The target was the PilT protein-like protein from Methanospirillum.

Target sequence: MNIFIDSNILIFANLGDSPEYPIVRSIIHDYVENDARFIINSIIVSEVHYKLRKFLGSEESEKRMIKILNSSHITYLPIDNSTILRAIGLSNRQNVMTNDAIIGQHALDVESDGILTDNYRDFKKIPELHVIGIC

Starting binder sequence: NLREVLNISIDIDLKDLIRYIKRLARKMTSDNADEVVAILEELAESGDHTAHLKLTPYDDEDGDSRLVTLIITVTDKDGKKRVFTIEFVQ

Every structure and every effect on binding here came from computer prediction, so each is a plausible estimate rather than a measurement.

The first candidate combined the binder swaps Tyr20Phe and Arg66Ala, and was expected to reduce affinity sharply. Tyr20, in the first helix, had rested against the target's Glu20 and Ile23; phenylalanine, lacking the hydroxyl, kept only Ile23. Arg66, in the third strand, had met the target's Tyr120 and hydrogen-bonded to its Gly133 backbone, contacts that little alanine lost. The binder shifted, and the starting design remained the current lead.

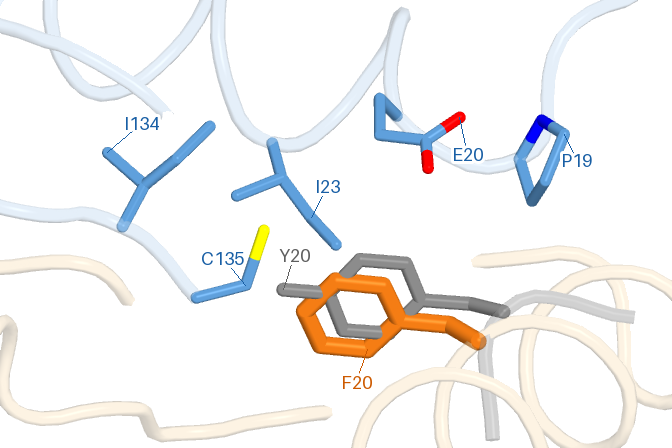
Tyr20Phe beside the target's Glu20 and Ile23, with the old side chain gray, the new one orange and target residues blue. Here and below, any dashes link polar atoms that lie close in one sampled model; the discussion ignores those that don't recur across predictions.

Asp59Glu with Gln90Arg scored far below the current lead. The original residues had touched the target's Tyr120 and Arg121, respectively. Placing an arginine beside Arg121 may have caused charge repulsion, but no reliable binding arrangement emerged to check this against.

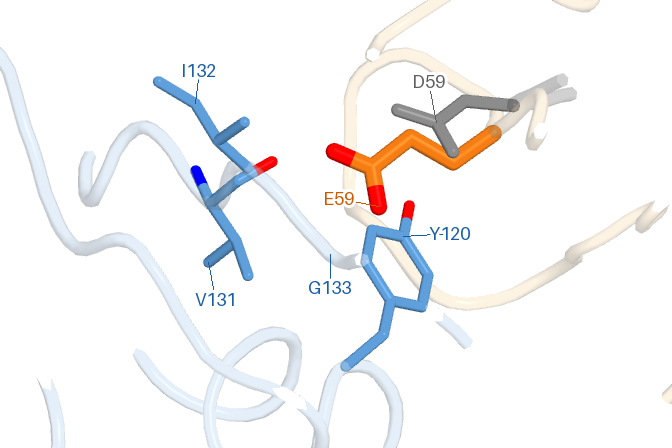
Asp59Glu overlaid on the earlier pose, near the target's Tyr120 and Gly133.

Leu6Arg and Arg66Ser together were predicted to destabilize the complex severely. Leu6, in the first strand, had leaned on the target's Ile132, a greasy neighbor ill suited to a charge, and serine was probably too short to reach Tyr120. The binder could not be placed with confidence.

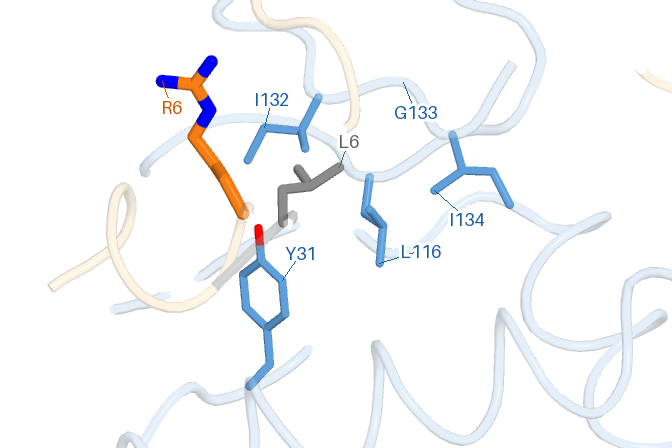
Leu6Arg among the target's Tyr31, Ile132 and Ile134.

Ile10Val plus Pro57Val was expected to enhance affinity. On the first strand, the smaller Val10 kept the target's Pro22 and traded Ile23 for Ser26. Binder Ile8 added contacts with the target's Ser26 and Asp30, and Arg3 hydrogen-bonded to its His130. Position 57 only grazed the target either way, though valine generally suits a strand better than proline. Neither swap could be credited alone, and both were carried forward in the current lead.

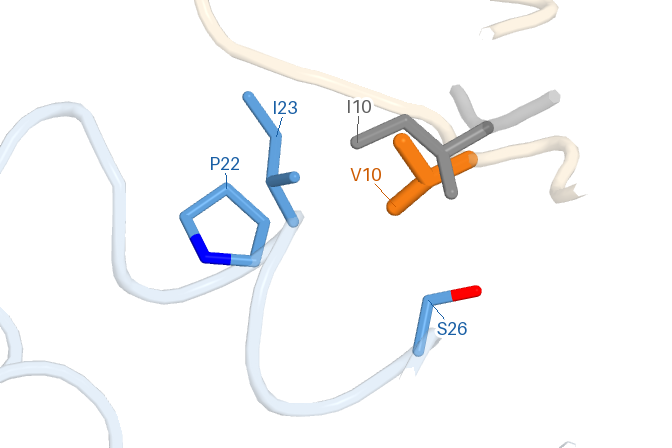
Ile10Val facing the target's Pro22, Ile23 and Ser26.

For Arg3Lys, Asp16Gly, Leu24Phe and Leu55Gly, the predicted effect was strongly negative. Lysine lost the hydrogen bond to the target's His130, while Phe24 met its Cys135 just as leucine had. The glycines weakened the contact with target Pro19 and removed a faint one with Ile23. Being so flexible, they may also have loosened the binder's helix and sheet.

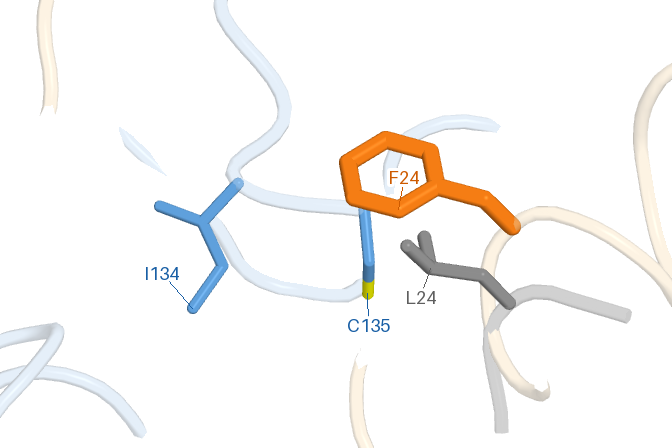
Leu24Phe next to the target's Ile134 and Cys135.

A candidate carrying Ile8Val, Glu35Pro, Val57Thr and Asp59Glu was expected to be a weaker binder. Ile8 had spanned Ser26, Ile27 and Asp30 on a target helix, but the shorter valine reached only Ile27. Glu59 exchanged a hydrogen bond to target His130 for contact with Tyr120, and the pose moved. Position 35 stayed clear of the target, and position 57 still only brushed it.

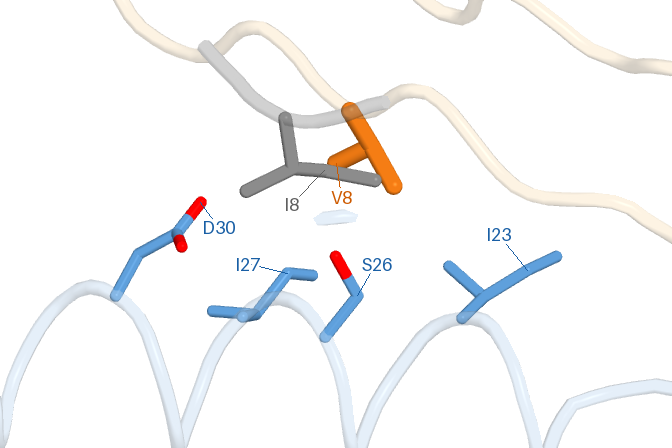
Ile8Val along the target's Ser26, Ile27 and Asp30.

Leu6Met, Asp16Leu, Tyr20Lys and Arg66Tyr were jointly predicted to reduce affinity greatly. In the current lead, Leu6 touched the target's Ile27 and Asp16 its Pro19, Tyr20 covered its Ile23, and Tyr20 and Arg66 hydrogen-bonded to its backbone. Lysine seemed a poor substitute for a ring over that hydrophobic surface, although without a trustworthy pose the cause stayed uncertain.

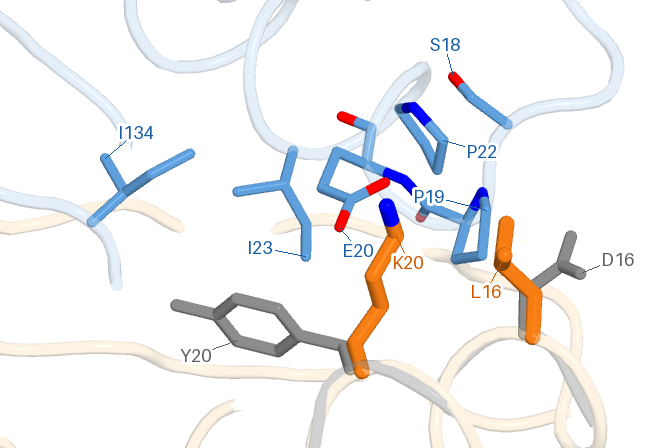
Tyr20Lys and Asp16Leu overlaid on the earlier pose, by the target's Pro19, Glu20 and Ile23.

Ile8Met with Lys27Arg scored below the current lead. Methionine kept the target's Ile27 and found Ile23, but gave up Ser26 and Asp30. In the binder's first helix, Arg27 retained target Cys135 and added a hydrogen bond to the Asp118 backbone. Valine had dropped the same contacts at position 8, suggesting that isoleucine's particular shape fitted there.

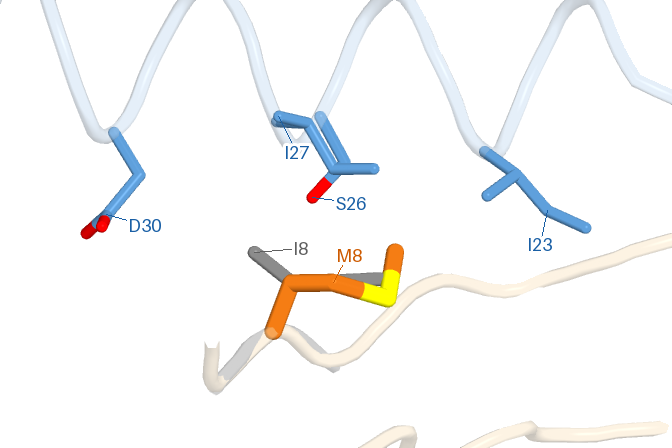
Ile8Met near the target's Ile23, Ser26, Ile27 and Asp30.

The pairing of Arg3Leu and Arg23Met was expected to give a much weaker binder. Arg23, on the first helix, had formed salt bridges with the target's Glu20 and Asp118 and hydrogen-bonded to the Asp118 backbone. Neutral methionine kept only a contact with target Cys135, leaving those acids without this partner. Leu3 could not supply the hydrogen bond to His130 either.

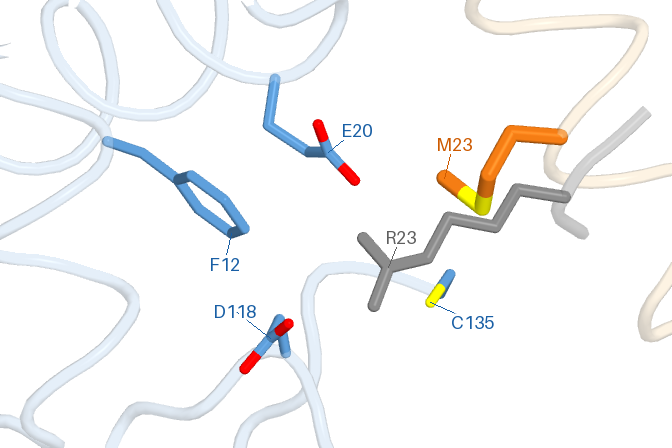
Arg23Met with the target's Glu20, Asp118 and Cys135.

Arg3Lys and Val10Pro were predicted to destabilize the complex substantially. Lysine again let go of the target's His130, and proline lost valine's contacts with its Pro22 and Ser26. Proline has no backbone amide hydrogen and may have distorted the first strand. Consistent with that, the binder shifted and its Ser9 lost a backbone hydrogen bond to target Ser26.

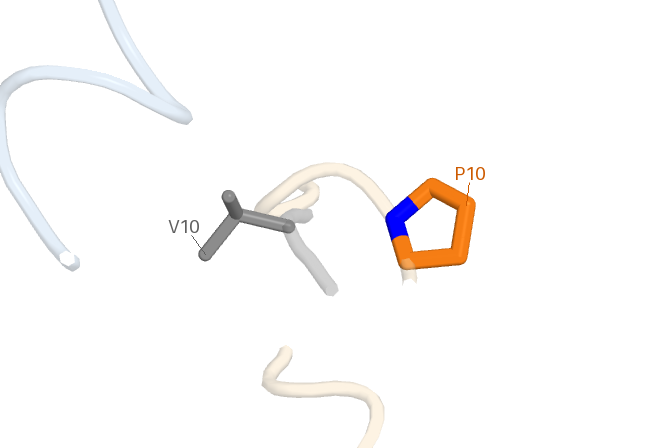
Val10Pro, with the old binder overlaid on the new pose and no target residue near enough to draw.

Leu6Pro, Ile8Lys, Ser9Thr and Gln90Glu came next, with a heavily negative predicted effect. Leu6 and Ile8 had both lain against the target's Ile27, with Ser9 bonded to its Ser26 and Gln90 touching its Tyr120. No dependable complex was obtained. A proline in the strand and a charge facing Ile27 were both plausible culprits.

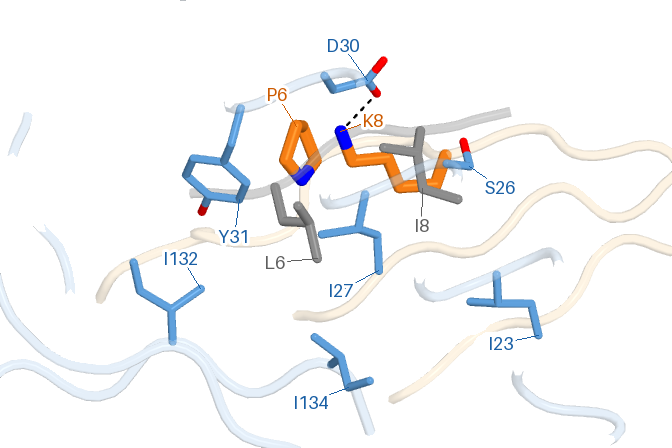
Ile8Lys and Leu6Pro around the target's Ile27, Asp30 and Ile132.

With Asp16Leu, Tyr20Lys, Val57Lys and Arg66Tyr, the binder scored far below the current lead. Val57 had only skimmed the target's Gly133, whereas Tyr20 had met Ile23 and Arg66 had met Tyr120. As when the swaps at 16, 20 and 66 appeared together earlier, the pose was unresolved. That cast suspicion on the shared set without singling out a member.

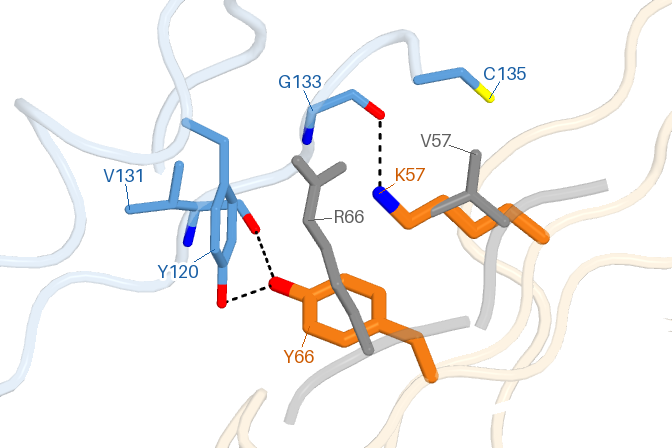
Arg66Tyr and Val57Lys near the target's Tyr120, Gly133 and Cys135.

Asp16Glu plus Asp59Ser was expected to reduce affinity considerably. Glu16 kept both the charge and the contact with the target's Pro19. Ser59, in the second strand, lost aspartate's hydrogen bond to target His130 and only grazed Tyr120. The binder slid, parting its Arg3 from His130 and its Val5 from Ile132, so the cost may have spread beyond the swapped sites.

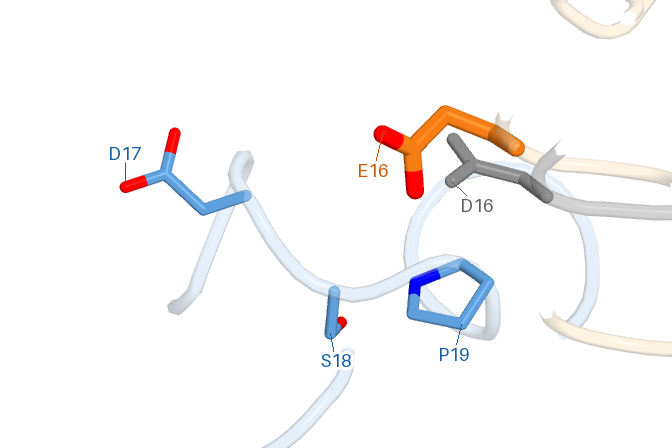
Asp16Glu beside the target's Asp17, Ser18 and Pro19.

The candidate with Ser9Lys, Arg23Gln, Arg66Lys and Gln90Glu was predicted to be a far weaker binder. Lys9 preserved the backbone bond to the target's Ser26, Lys66 traded the Gly133 hydrogen bond for contact with Cys135, and Glu90 even gained a salt bridge to Arg121. Gln23, however, offered only a hydrogen bond to target Glu20 in place of arginine's salt bridges. Like methionine before it, this hinted that the site needed positive charge.

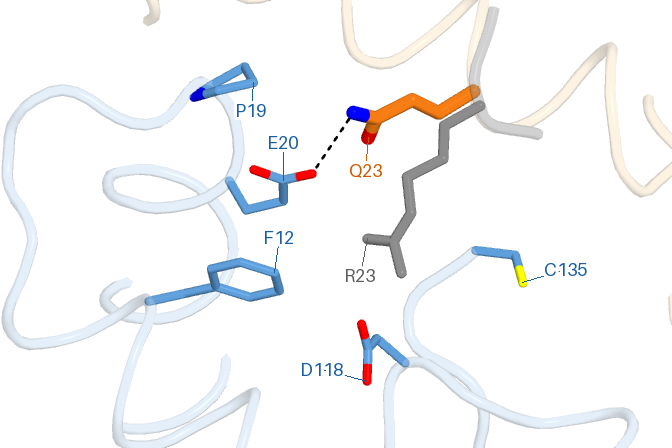
Arg23Gln facing the target's Glu20, Asp118 and Cys135.

Val5Phe and Leu55Glu were predicted to destabilize the complex markedly. Val5 had touched the target's Ile132, and Leu55 had brushed its Ile23. The binder now docked differently, with Phe5 among target residues including Leu10, Ile28 and Phe38, and Glu55 engaging Arg25 and His29. These new contacts evidently did not make up for the original arrangement.

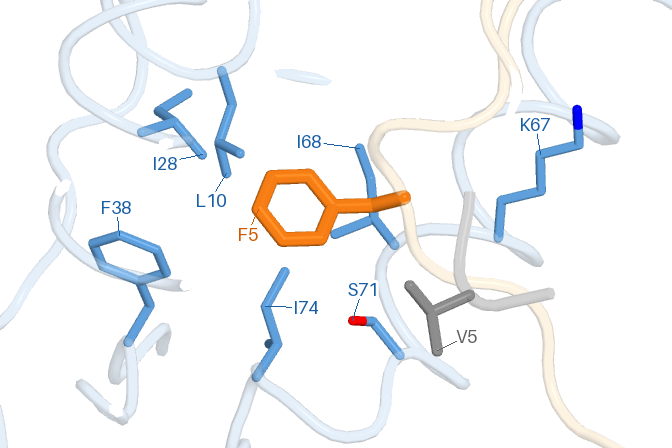
Val5Phe, with the old binder overlaid on the new pose, near the target's Leu10, Ile28 and Phe38.

Ile12Val together with Tyr20His had a large negative predicted effect. Both original residues had rested on the target's Ile23, with Ile12 also meeting Pro22 and Tyr20 bonding to the Ile134 backbone. The smaller side chains may have left that hydrophobic patch poorly covered, but the modelled placement was too uncertain to show it.

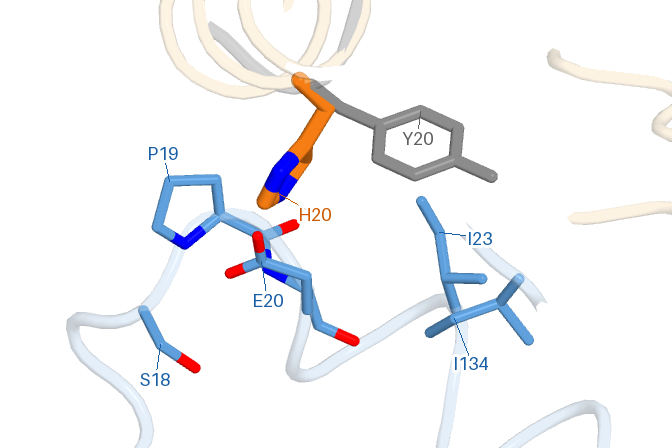
Tyr20His overlaid on the earlier pose, near the target's Glu20, Ile23 and Ile134.

Leu6Ile, Asp16Thr, Leu55His and Arg66Leu were together predicted to stabilize the complex. Ile6 kept the target's Ile27 and added Ile132 and Ile134, while His55 settled more firmly against Ile23 and Thr16 stayed on Pro19. Leu66 gave up the hydrogen bond to target Gly133 but lay against Tyr120 and Cys135, so arginine was not essential there. Broader hydrophobic contact plausibly outweighed the losses, which included binder Ser9's bond to target Ser26. All four swaps passed into the current lead, their separate contributions unknown.

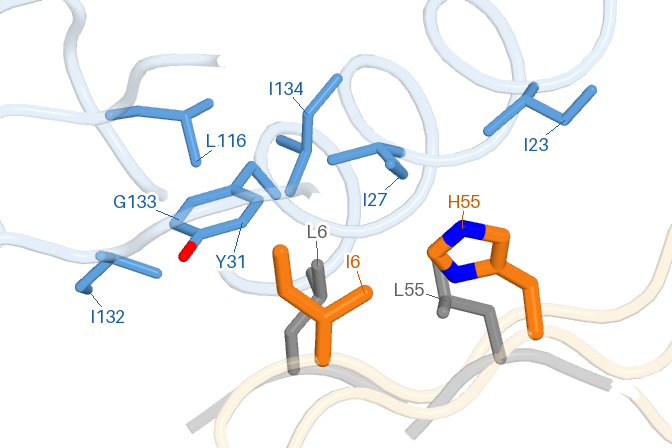
Leu6Ile and Leu55His with the target's Ile23, Ile27, Ile132 and Ile134.

Arg3Asn, Ile12Ser, Tyr20Val and Leu66Phe scored far below this current lead. Ser12 lost the target's Pro22, Val20 kept its Pro19 and Ile23 but missed Glu20, and Asn3 dropped an already faint contact with His130. Phe66 added target Gly133 to leucine's contacts, so the smaller residues at 12 and 20 seemed the likelier cause.

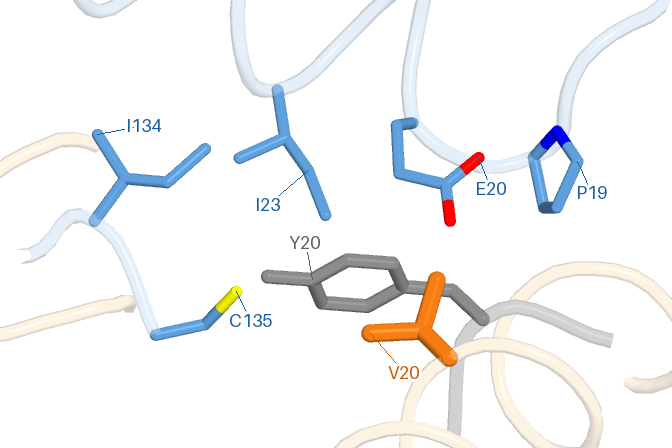
Tyr20Val beside the target's Pro19, Glu20 and Ile23.

The best design overall therefore carried Leu6Ile, Ile10Val, Asp16Thr, Leu55His, Pro57Val and Arg66Leu. It had a confidently modelled interface and was expected to be a much stronger binder than the starting design.

Final binder sequence: NLREVINISVDIDLKTLIRYIKRLARKMTSDNADEVVAILEELAESGDHTAHLKHTVYDDEDGDSLLVTLIITVTDKDGKKRVFTIEFVQ

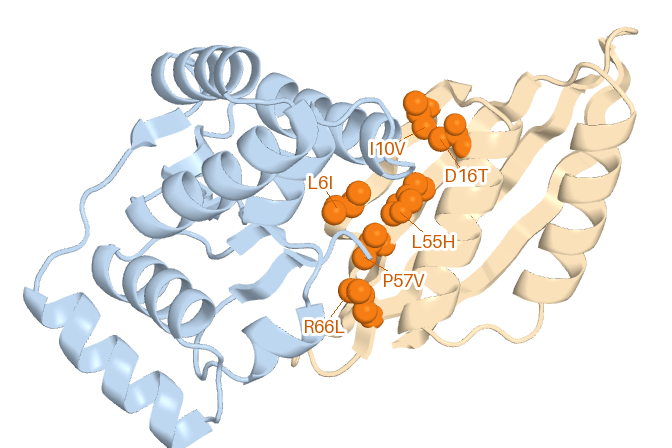
The whole final complex, with the target pale blue, the binder pale orange and side chains that differ from the start as orange spheres.

For this target, the predictions favored branched hydrophobic side chains along the binder's first strand: Val5 and Ile6 against the target's Ile132, Ile6 and Ile8 against its Ile27, and Ile12 against its Pro22. On the binder's first helix, they favored Tyr20 over the target's Pro19, Glu20 and Ile23, a positive Arg23 paired with its Glu20, and Arg19 and Lys27 bonding to its backbone. Binder Leu53 and His55 further covered target Ile23, while Leu24, Met28, Leu66 and Val68 gathered around Cys135, with Leu66 also reaching Tyr120.

The predictions argued against prolines in the first strand, charges at binder positions 6 and 8, smaller residues at 12 and 20, and a neutral residue at 23. Since every swap came with others, these preferences remained inferences, best supported where different swaps at one position pointed the same way.